Biochemist: The target is a nuclear transport factor 2 family protein from Paracoccaceae.

Target sequence: MRESLDIETRLARLEARHEISELVTRYAIACDERDLDLLASLFTKDAVFDTPNGSMRAETREGISAMFEQVLAVRGPGFHWTHDHIIRFTGDDRAAGTIFGHAETTPNGNHSLAALKYEDEYRIEDGAWRIAHRAIRFFYYVPAAEYPGALTQTDRVVLGAKRVDADIPEPLPSYAGFEARRNAARSR

Starting minibinder sequence: GILHELLKLKAKGFKTFDDFRKAVRKLVKEFSDEFDDEILQKLRNAIDNSKNTDELVRAFFSLLGFIV

Here is the predicted structure of the unmutated complex.
Amino acid sequence: MRESLDIETRLARLEARHEISELVTRYAIACDERDLDLLASLFTKDAVFDTPNGSMRAETREGISAMFEQVLAVRGPGFHWTHDHIIRFTGDDRAAGTIFGHAETTPNGNHSLAALKYEDEYRIEDGAWRIAHRAIRFFYYVPAAEYPGALTQTDRVVLGAKRVDADIPEPLPSYAGFEARRNAARSR
Amino acid sequence: GILHELLKLKAKGFKTFDDFRKAVRKLVKEFSDEFDDEILQKLRNAIDNSKNTDELVRAFFSLLGFIV
Repeated sequence: MRESLDIETRLARLEARHEISELVTRYAIACDERDLDLLASLFTKDAVFDTPNGSMRAETREGISAMFEQVLAVRGPGFHWTHDHIIRFTGDDRAAGTIFGHAETTPNGNHSLAALKYEDEYRIEDGAWRIAHRAIRFFYYVPAAEYPGALTQTDRVVLGAKRVDADIPEPLPSYAGFEARRNAARSR
Repeated sequence: GILHELLKLKAKGFKTFDDFRKAVRKLVKEFSDEFDDEILQKLRNAIDNSKNTDELVRAFFSLLGFIV
């Protein structure tokens, strides 16, 4: 019976939720303050960081730190806002999460605005919850000058010299299904 | 992708910048189908105009590197 669950187990799950929540906030702090040692410590040794568009990928704690060092070297100031965080435990030492975020960055001196989701996997390693996999799914990432019109185009993610389609919401099954039904009704 | 491989080449440690530069040219050729001609020309210009390994790596990240 659920009512017979060990109080110690229930407390551990609550503490894990708080630790995981602070973990993702520390990521934003590490990036914004350019604390590469802190940043590296947040990831498991075998962690992966990628964007599903295939533009950026880093493997291992050391590779992630090296990638961020190079990215930050071509930027001015930046800031992350992390928002609501859904956490789902997938085992005693494993969890998954979805975080909403906004960021402002200055790649090559060009003030840019981003809205995104992080899709995370977390794992206990060496006594602490760490990020085992982080994937970014962009709603937009555009120079500030493009922001007023960004949502009128699907290709609203500017990654250096490349421009690509947003990862969300257009390709998502529920969104696409709604749009298909709407378009069919209009054709009648 | 190309930036991941570029960092692996940097970590390998070449004797001379010219050897590193040759390896990067080969890398750009290997990934050429992923870029249009305008971007490929910018990458080639970065290879030709950079004076050392750090400058070349930085130029590639300026052109292609975006993570949040």

Structural biologist: All the structures and outcomes here are computed, with binding judged from modelled interfaces rather than measured.

Biochemist: What does I67F do, in the binder's C-terminal tail?

Structural biologist: It ranks higher and becomes the baseline. Isoleucine lies against the target's F49, M56, F68 and V71, with a backbone hydrogen bond to R75. Phenylalanine keeps M56 but otherwise trades those for target A103, A114, L116, I136, F138 and Y141. Elsewhere, binder F66 exchanges target L159 for V71, and binder I39 loses target A161. A broad ring plausibly fills this hydrophobic pocket better than a branched side chain.

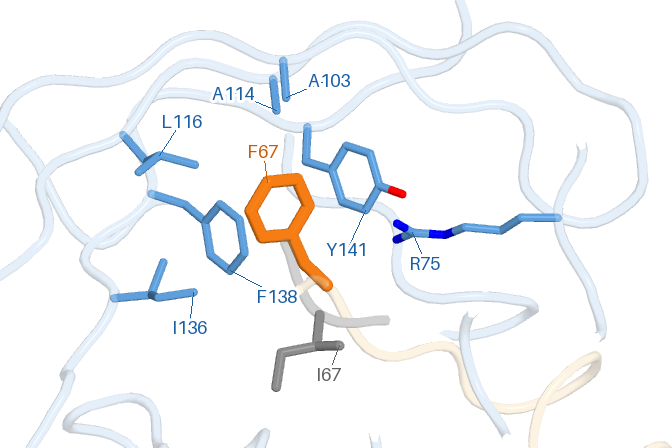
Close-up of I67F with target L116, I136, F138 and Y141, showing the old side chain in gray, the new one in orange and target residues in blue. The close-ups each come from a single predicted structure, whose polar contacts are dashed; the text counts only contacts that most of the models share.

Biochemist: And proline at that position, F67P?

Structural biologist: Predicted affinity is lower, so phenylalanine stays. Proline still meets the target's M56, I136 and F138 and picks up L159, but loses A103, A114, L116 and Y141. Its small ring probably leaves space unfilled, and it also restricts how the tail can bend.

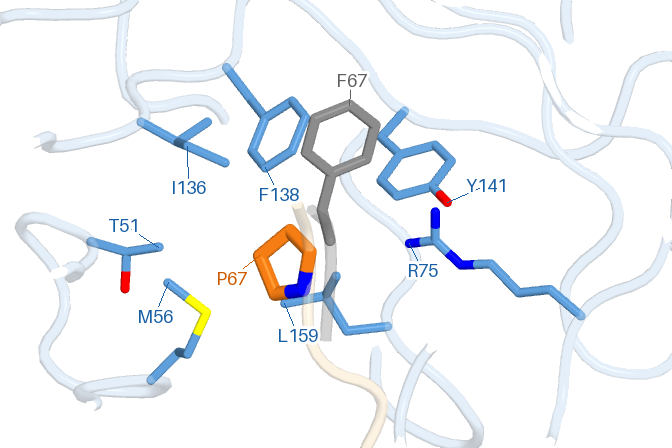
F67P with target M56, I136, F138 and L159.

Biochemist: How does H4Y fare, in the binder's first helix?

Structural biologist: It ranks about the same and isn't kept. Histidine rests against the target's E59. Tyrosine extends to R57, A58 and M67 as well, and hydrogen bonds to the E59 backbone. That looks like a richer interface, so the contacts don't explain the lack of gain.

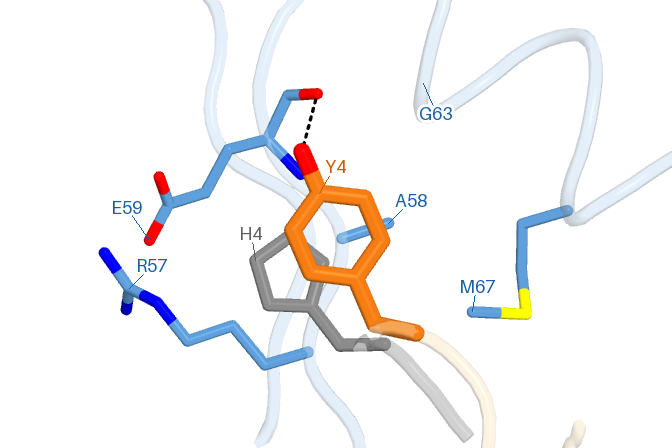
H4Y with target R57, A58, E59 and M67.

Biochemist: What about H4W?

Structural biologist: This variant ranks higher, and W4 joins F67 in the baseline. Where histidine meets only E59, tryptophan covers the target's R57, A58, E59, G63 and M67, bridging a strand and a helix. Binder R58 also gains target A73. Glycine has no side chain, so I infer that G63 leaves room for the wide indole to lie flat, covering surface that tyrosine doesn't.

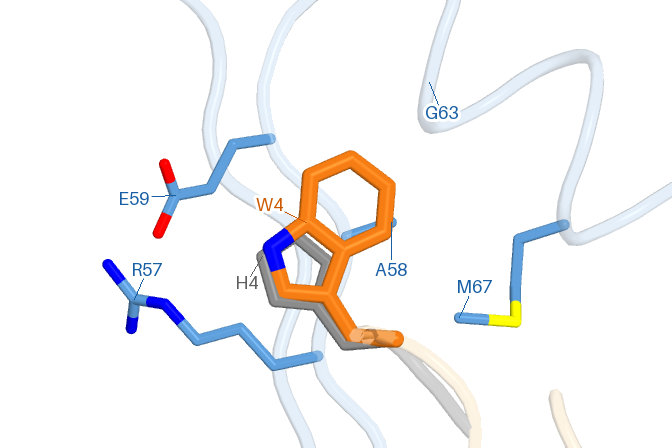
H4W with target R57, A58, E59, G63 and M67.

Biochemist: Where does W4N land?

Structural biologist: Lower than the baseline, so tryptophan remains. Asparagine only grazes the target's R57, A58, E59 and M67, and G63 drops out. A short polar amide buries far less surface than an indole, which fits the idea that this patch rewards broad coverage.

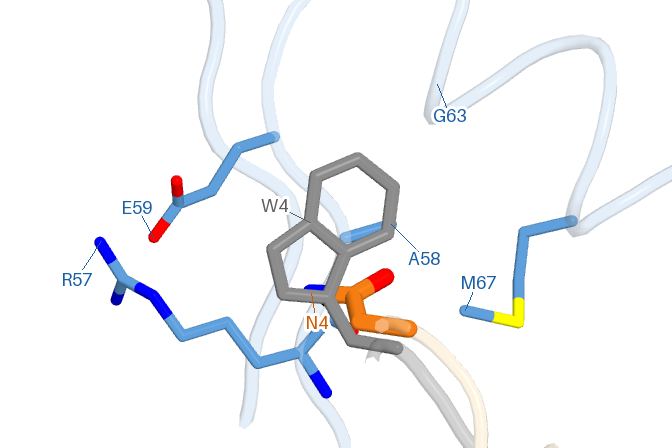
W4N with target R57, A58, E59, G63 and M67.

Biochemist: Back in the binder's tail, what happens with F66L?

Structural biologist: The variant ranks lower and is dropped. In the current baseline, binder F66 contacts the target's T51, M56, F138 and L159, and its backbone hydrogen bonds to R75. Leucine keeps M56, F138 and L159 and adds Y141, but loses T51 and the hydrogen bond. It may settle the tail less favorably, though these contacts alone don't establish the cause.

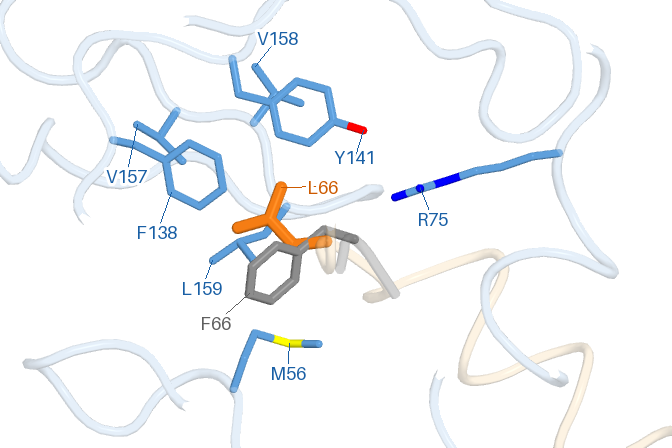
F66L with target M56, R75, F138, Y141 and L159.

Biochemist: What comes of L3M, near the start of the first helix?

Structural biologist: Predicted affinity is essentially unchanged, and leucine stays. It sits against the target's M67 in this baseline, whereas methionine just brushes that residue. Loosening the contact has no evident cost, which suggests it contributes little.

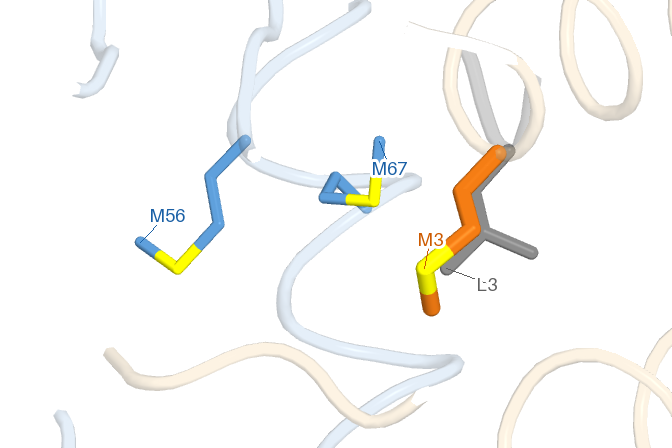
L3M with target M56 and M67.

Biochemist: And V68Y, at the binder's C-terminus?

Structural biologist: It ranks level with the baseline, so valine is retained. Valine nestles among the target's H80, L116, F138 and Y141, with backbone hydrogen bonds to Y27 and Y118. Tyrosine preserves those bonds and adds a backbone bond to H80. It still contacts H80, but otherwise turns to target C31, F68, V71 and L72. Binder L7 gains target Q70, while binder R58 loses target A73. The pocket seems to accept either side chain with the backbone anchored.

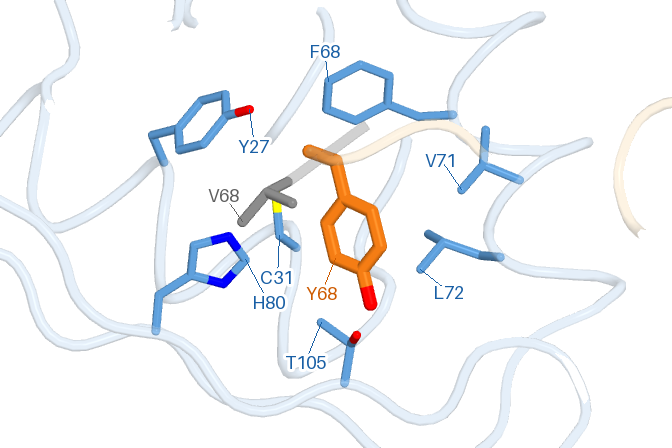
V68Y with target Y27, C31, F68, V71, L72 and H80.

Biochemist: How about E34A+L64I, in the binder's second and fourth helices?

Structural biologist: Together they rank lower, and neither is kept. Glutamate has only a glancing contact with the target's K162, while alanine makes a backbone hydrogen bond to it. Leucine and isoleucine both just skim target L159. Losing a negative charge near lysine could matter, as could putting a beta-branched residue in a helix, but the contacts don't explain the drop or separate the swaps.

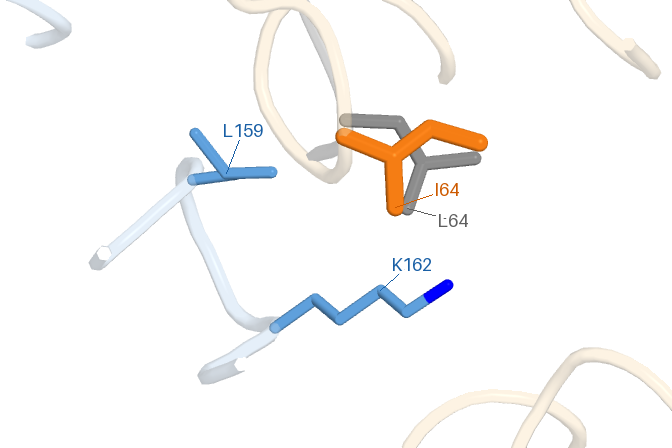
L64I with target L159 and K162.

Biochemist: What does the binder's F66S give?

Structural biologist: About the same predicted affinity, so the baseline stands. Serine gives up the target's T51, M56, F138 and L159, along with the backbone bond to R75, and contacts V71 instead. So neither the ring nor that bond appears essential, and losing them can't by itself explain the leucine result. Perhaps a small residue lets the tail adjust in a way leucine doesn't.

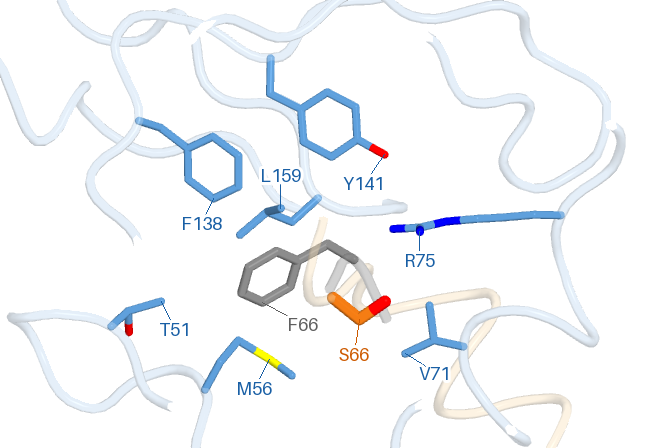
F66S with target T51, M56, V71, R75, F138 and L159.

Biochemist: How does L7V compare, in the first helix?

Structural biologist: It ranks neither higher nor lower, and isn't adopted. Leucine reaches the target's A66 and M67, while the shorter valine reaches only M67. The retained hydrophobic contact may be enough, with A66 adding little.

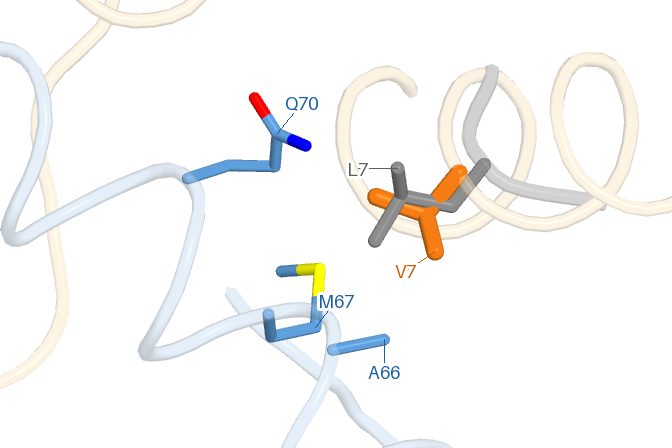
L7V with target A66, M67 and Q70.

Biochemist: What about a charge in the binder's tail, F67D?

Structural biologist: Predicted affinity is lower, and F67 stays. In this baseline the ring is modelled among the target's F49, M56, M67, F68 and V71, with a backbone bond to R75, so its placement differs from the earlier model. Aspartate leaves those hydrophobic partners, forms a salt bridge with R75 and lies against F138 and Y141. The ion pair probably can't repay the lost packing and the cost of stripping water from a carboxylate.

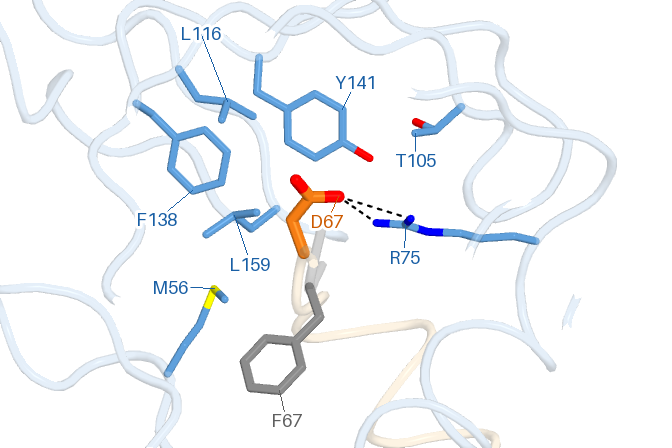
F67D with target M56, R75, F138 and Y141.

Biochemist: And F35I+L63Y, in the loop after the binder's second helix and in its fourth helix?

Structural biologist: That variant ranks lower and is set aside. Phenylalanine leans on the target's K162, whereas isoleucine has no consistent target contact. Tyrosine retains leucine's backbone-to-backbone hydrogen bond with target A161, and binder R58 loses target A73. Uncovering the lysine's aliphatic stem might contribute, but so might the bulkier tyrosine; neither swap is isolated.

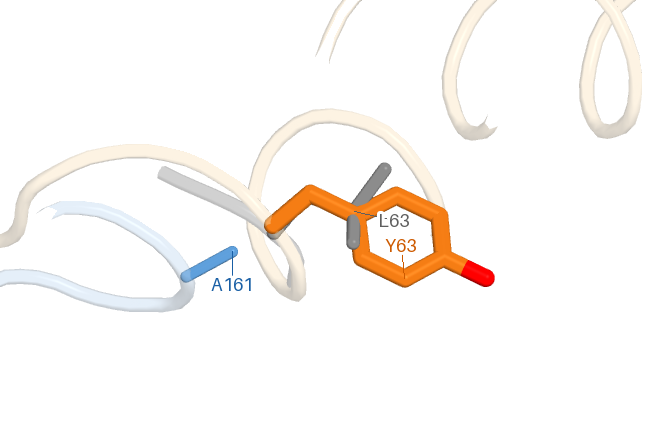
L63Y with target A161.

Biochemist: What is the outcome for the binder's L63V+F67P?

Structural biologist: It ranks lower, leaving the baseline as it is. Valine preserves the backbone bond to the target's A161. Proline loses target F49, M67, F68, V71 and the R75 bond, keeping M56 and moving toward I136, F138 and L159. F67P alone also ranks lower against its earlier baseline, making it the likelier cause, while valine's own effect is unknown.

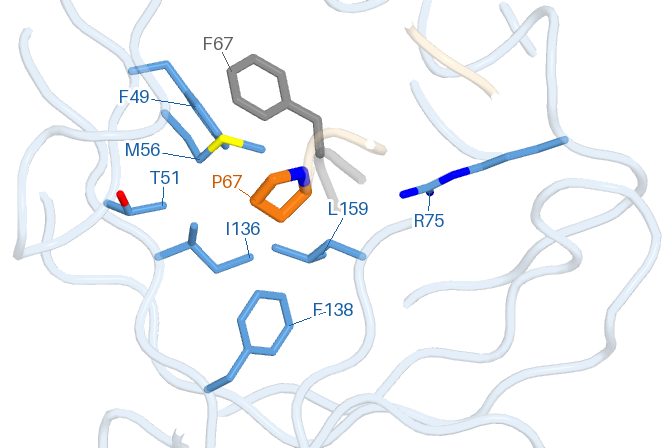
F67P with target F49, M56, R75, I136, F138 and L159.

Biochemist: How does the binder do with F35L?

Structural biologist: Predicted affinity holds about steady, and the swap isn't carried forward. Leucine makes only faint contact with the target's K162, where phenylalanine sits more firmly, and binder R58 again loses target A73. Neither the close contact with lysine nor the one with A73 seems critical.

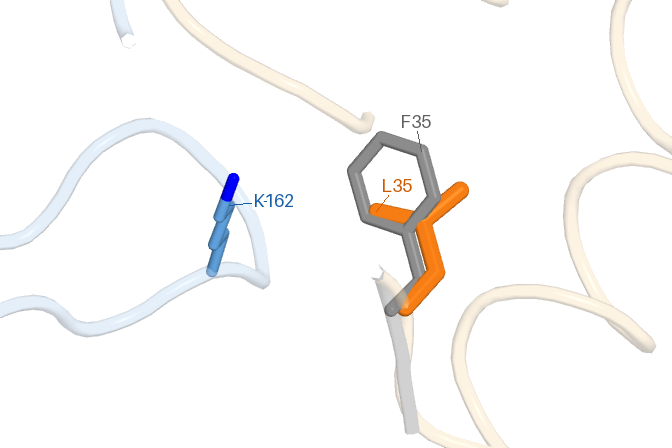
F35L with target K162.

Biochemist: What if the charge in the second helix is reversed, with E34R?

Structural biologist: The ranking is much the same, so glutamate stays. Its slight touch on the target's K162 disappears, and arginine finds no lasting partner. That argues against an important charge attraction here, and against lost charge as the explanation for E34A+L64I.

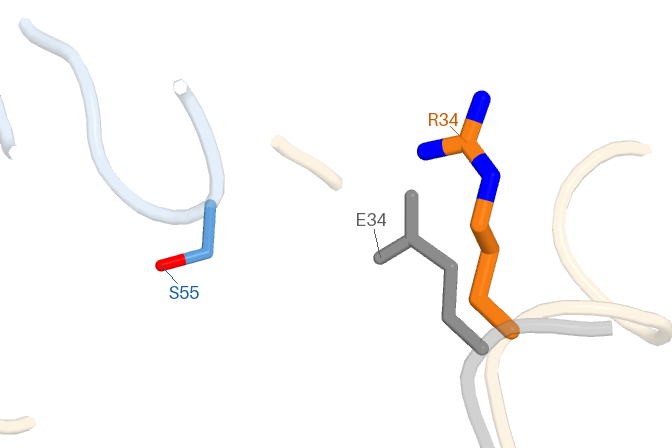
E34R with target S55.

Biochemist: And E34D+I39V, in the binder's second and third helices?

Structural biologist: There is no appreciable change in predicted affinity, and neither swap is kept. Aspartate replaces glutamate's glancing contact with a backbone hydrogen bond to the target's K162. Isoleucine meets target A161 and K162, while valine meets only A161. The effects could cancel, or both could be minor; this edge of the interface seems tolerant of such conservative shortening.

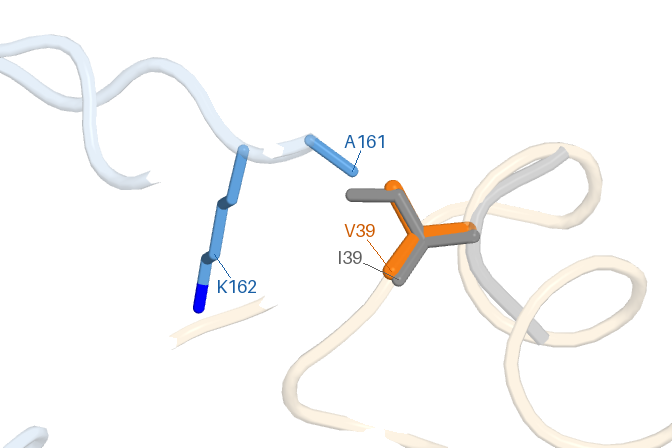
I39V with target A161 and K162.

Biochemist: What happens with R58H+F66G, in the binder's fourth helix and tail?

Structural biologist: The pair ranks higher and becomes the baseline. Arginine contacts the target's A73 and V74, and histidine keeps just V74. Glycine gives up phenylalanine's packing and its backbone bond to R75, only skimming target M56, V71, R75 and L159. Meanwhile, binder F67 gains target D50. Glycine's flexibility may help the neighboring ring settle, which would fit serine being tolerated where leucine is not. But neither swap appears alone, so neither can take the credit.

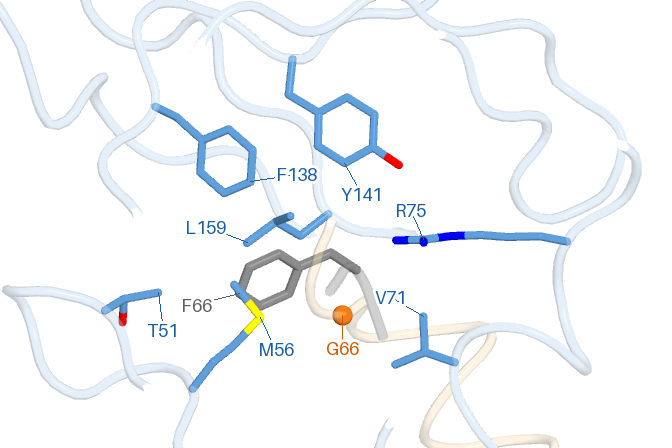
F66G with target T51, M56, V71, R75, F138 and L159.

Biochemist: Which design is best overall?

Structural biologist: The one carrying H4W+R58H+F66G+I67F. It ranks far higher than the starting design, and its interface is predicted with confidence.

Final minibinder sequence: GILWELLKLKAKGFKTFDDFRKAVRKLVKEFSDEFDDEILQKLRNAIDNSKNTDELVHAFFSLLGGFV

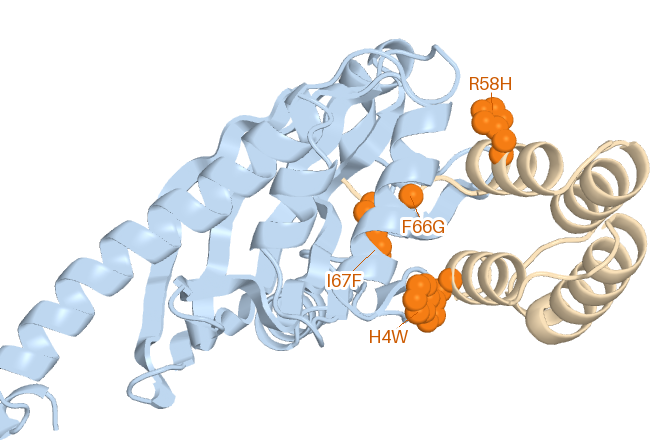
The whole final complex, with the target in pale blue, the binder in pale orange and side chains that differ from the start as orange spheres.

Biochemist: So what does this target want from a binder?

Structural biologist: The predictions favor a large aromatic residue at each of two binder positions. Tryptophan at position 4 spans the target's R57, A58, E59, G63 and M67, and tyrosine doesn't give the same gain. Phenylalanine at position 67 occupies a largely hydrophobic pocket, lined in the final model by target F49, M56, M67, F68 and I136, with its backbone bonded to R75. Beside it, binder position 68 takes valine or tyrosine, with backbone bonds to target Y27 and Y118. Binder position 66 can be small, and glycine there is favored together with histidine at 58.

The fourth helix supplies further contacts. Binder V57 meets target Q70, and binder F61 lies against target M67, Q70 and V71. Binder S62 hydrogen bonds to target N108, and the binder's L63 backbone pairs with target A161. Positions 57, 61 and 62 are never swapped, so their preferences remain open. Binder positions 3, 7, 34, 35 and 39 tolerate some substitutions without predicted gain.

The predictions disfavor proline or aspartate at binder position 67, asparagine at 4 and leucine at 66, as well as the pairs E34A+L64I and F35I+L63Y. They also caution against trading the aromatic packing of binder F67 for a salt bridge.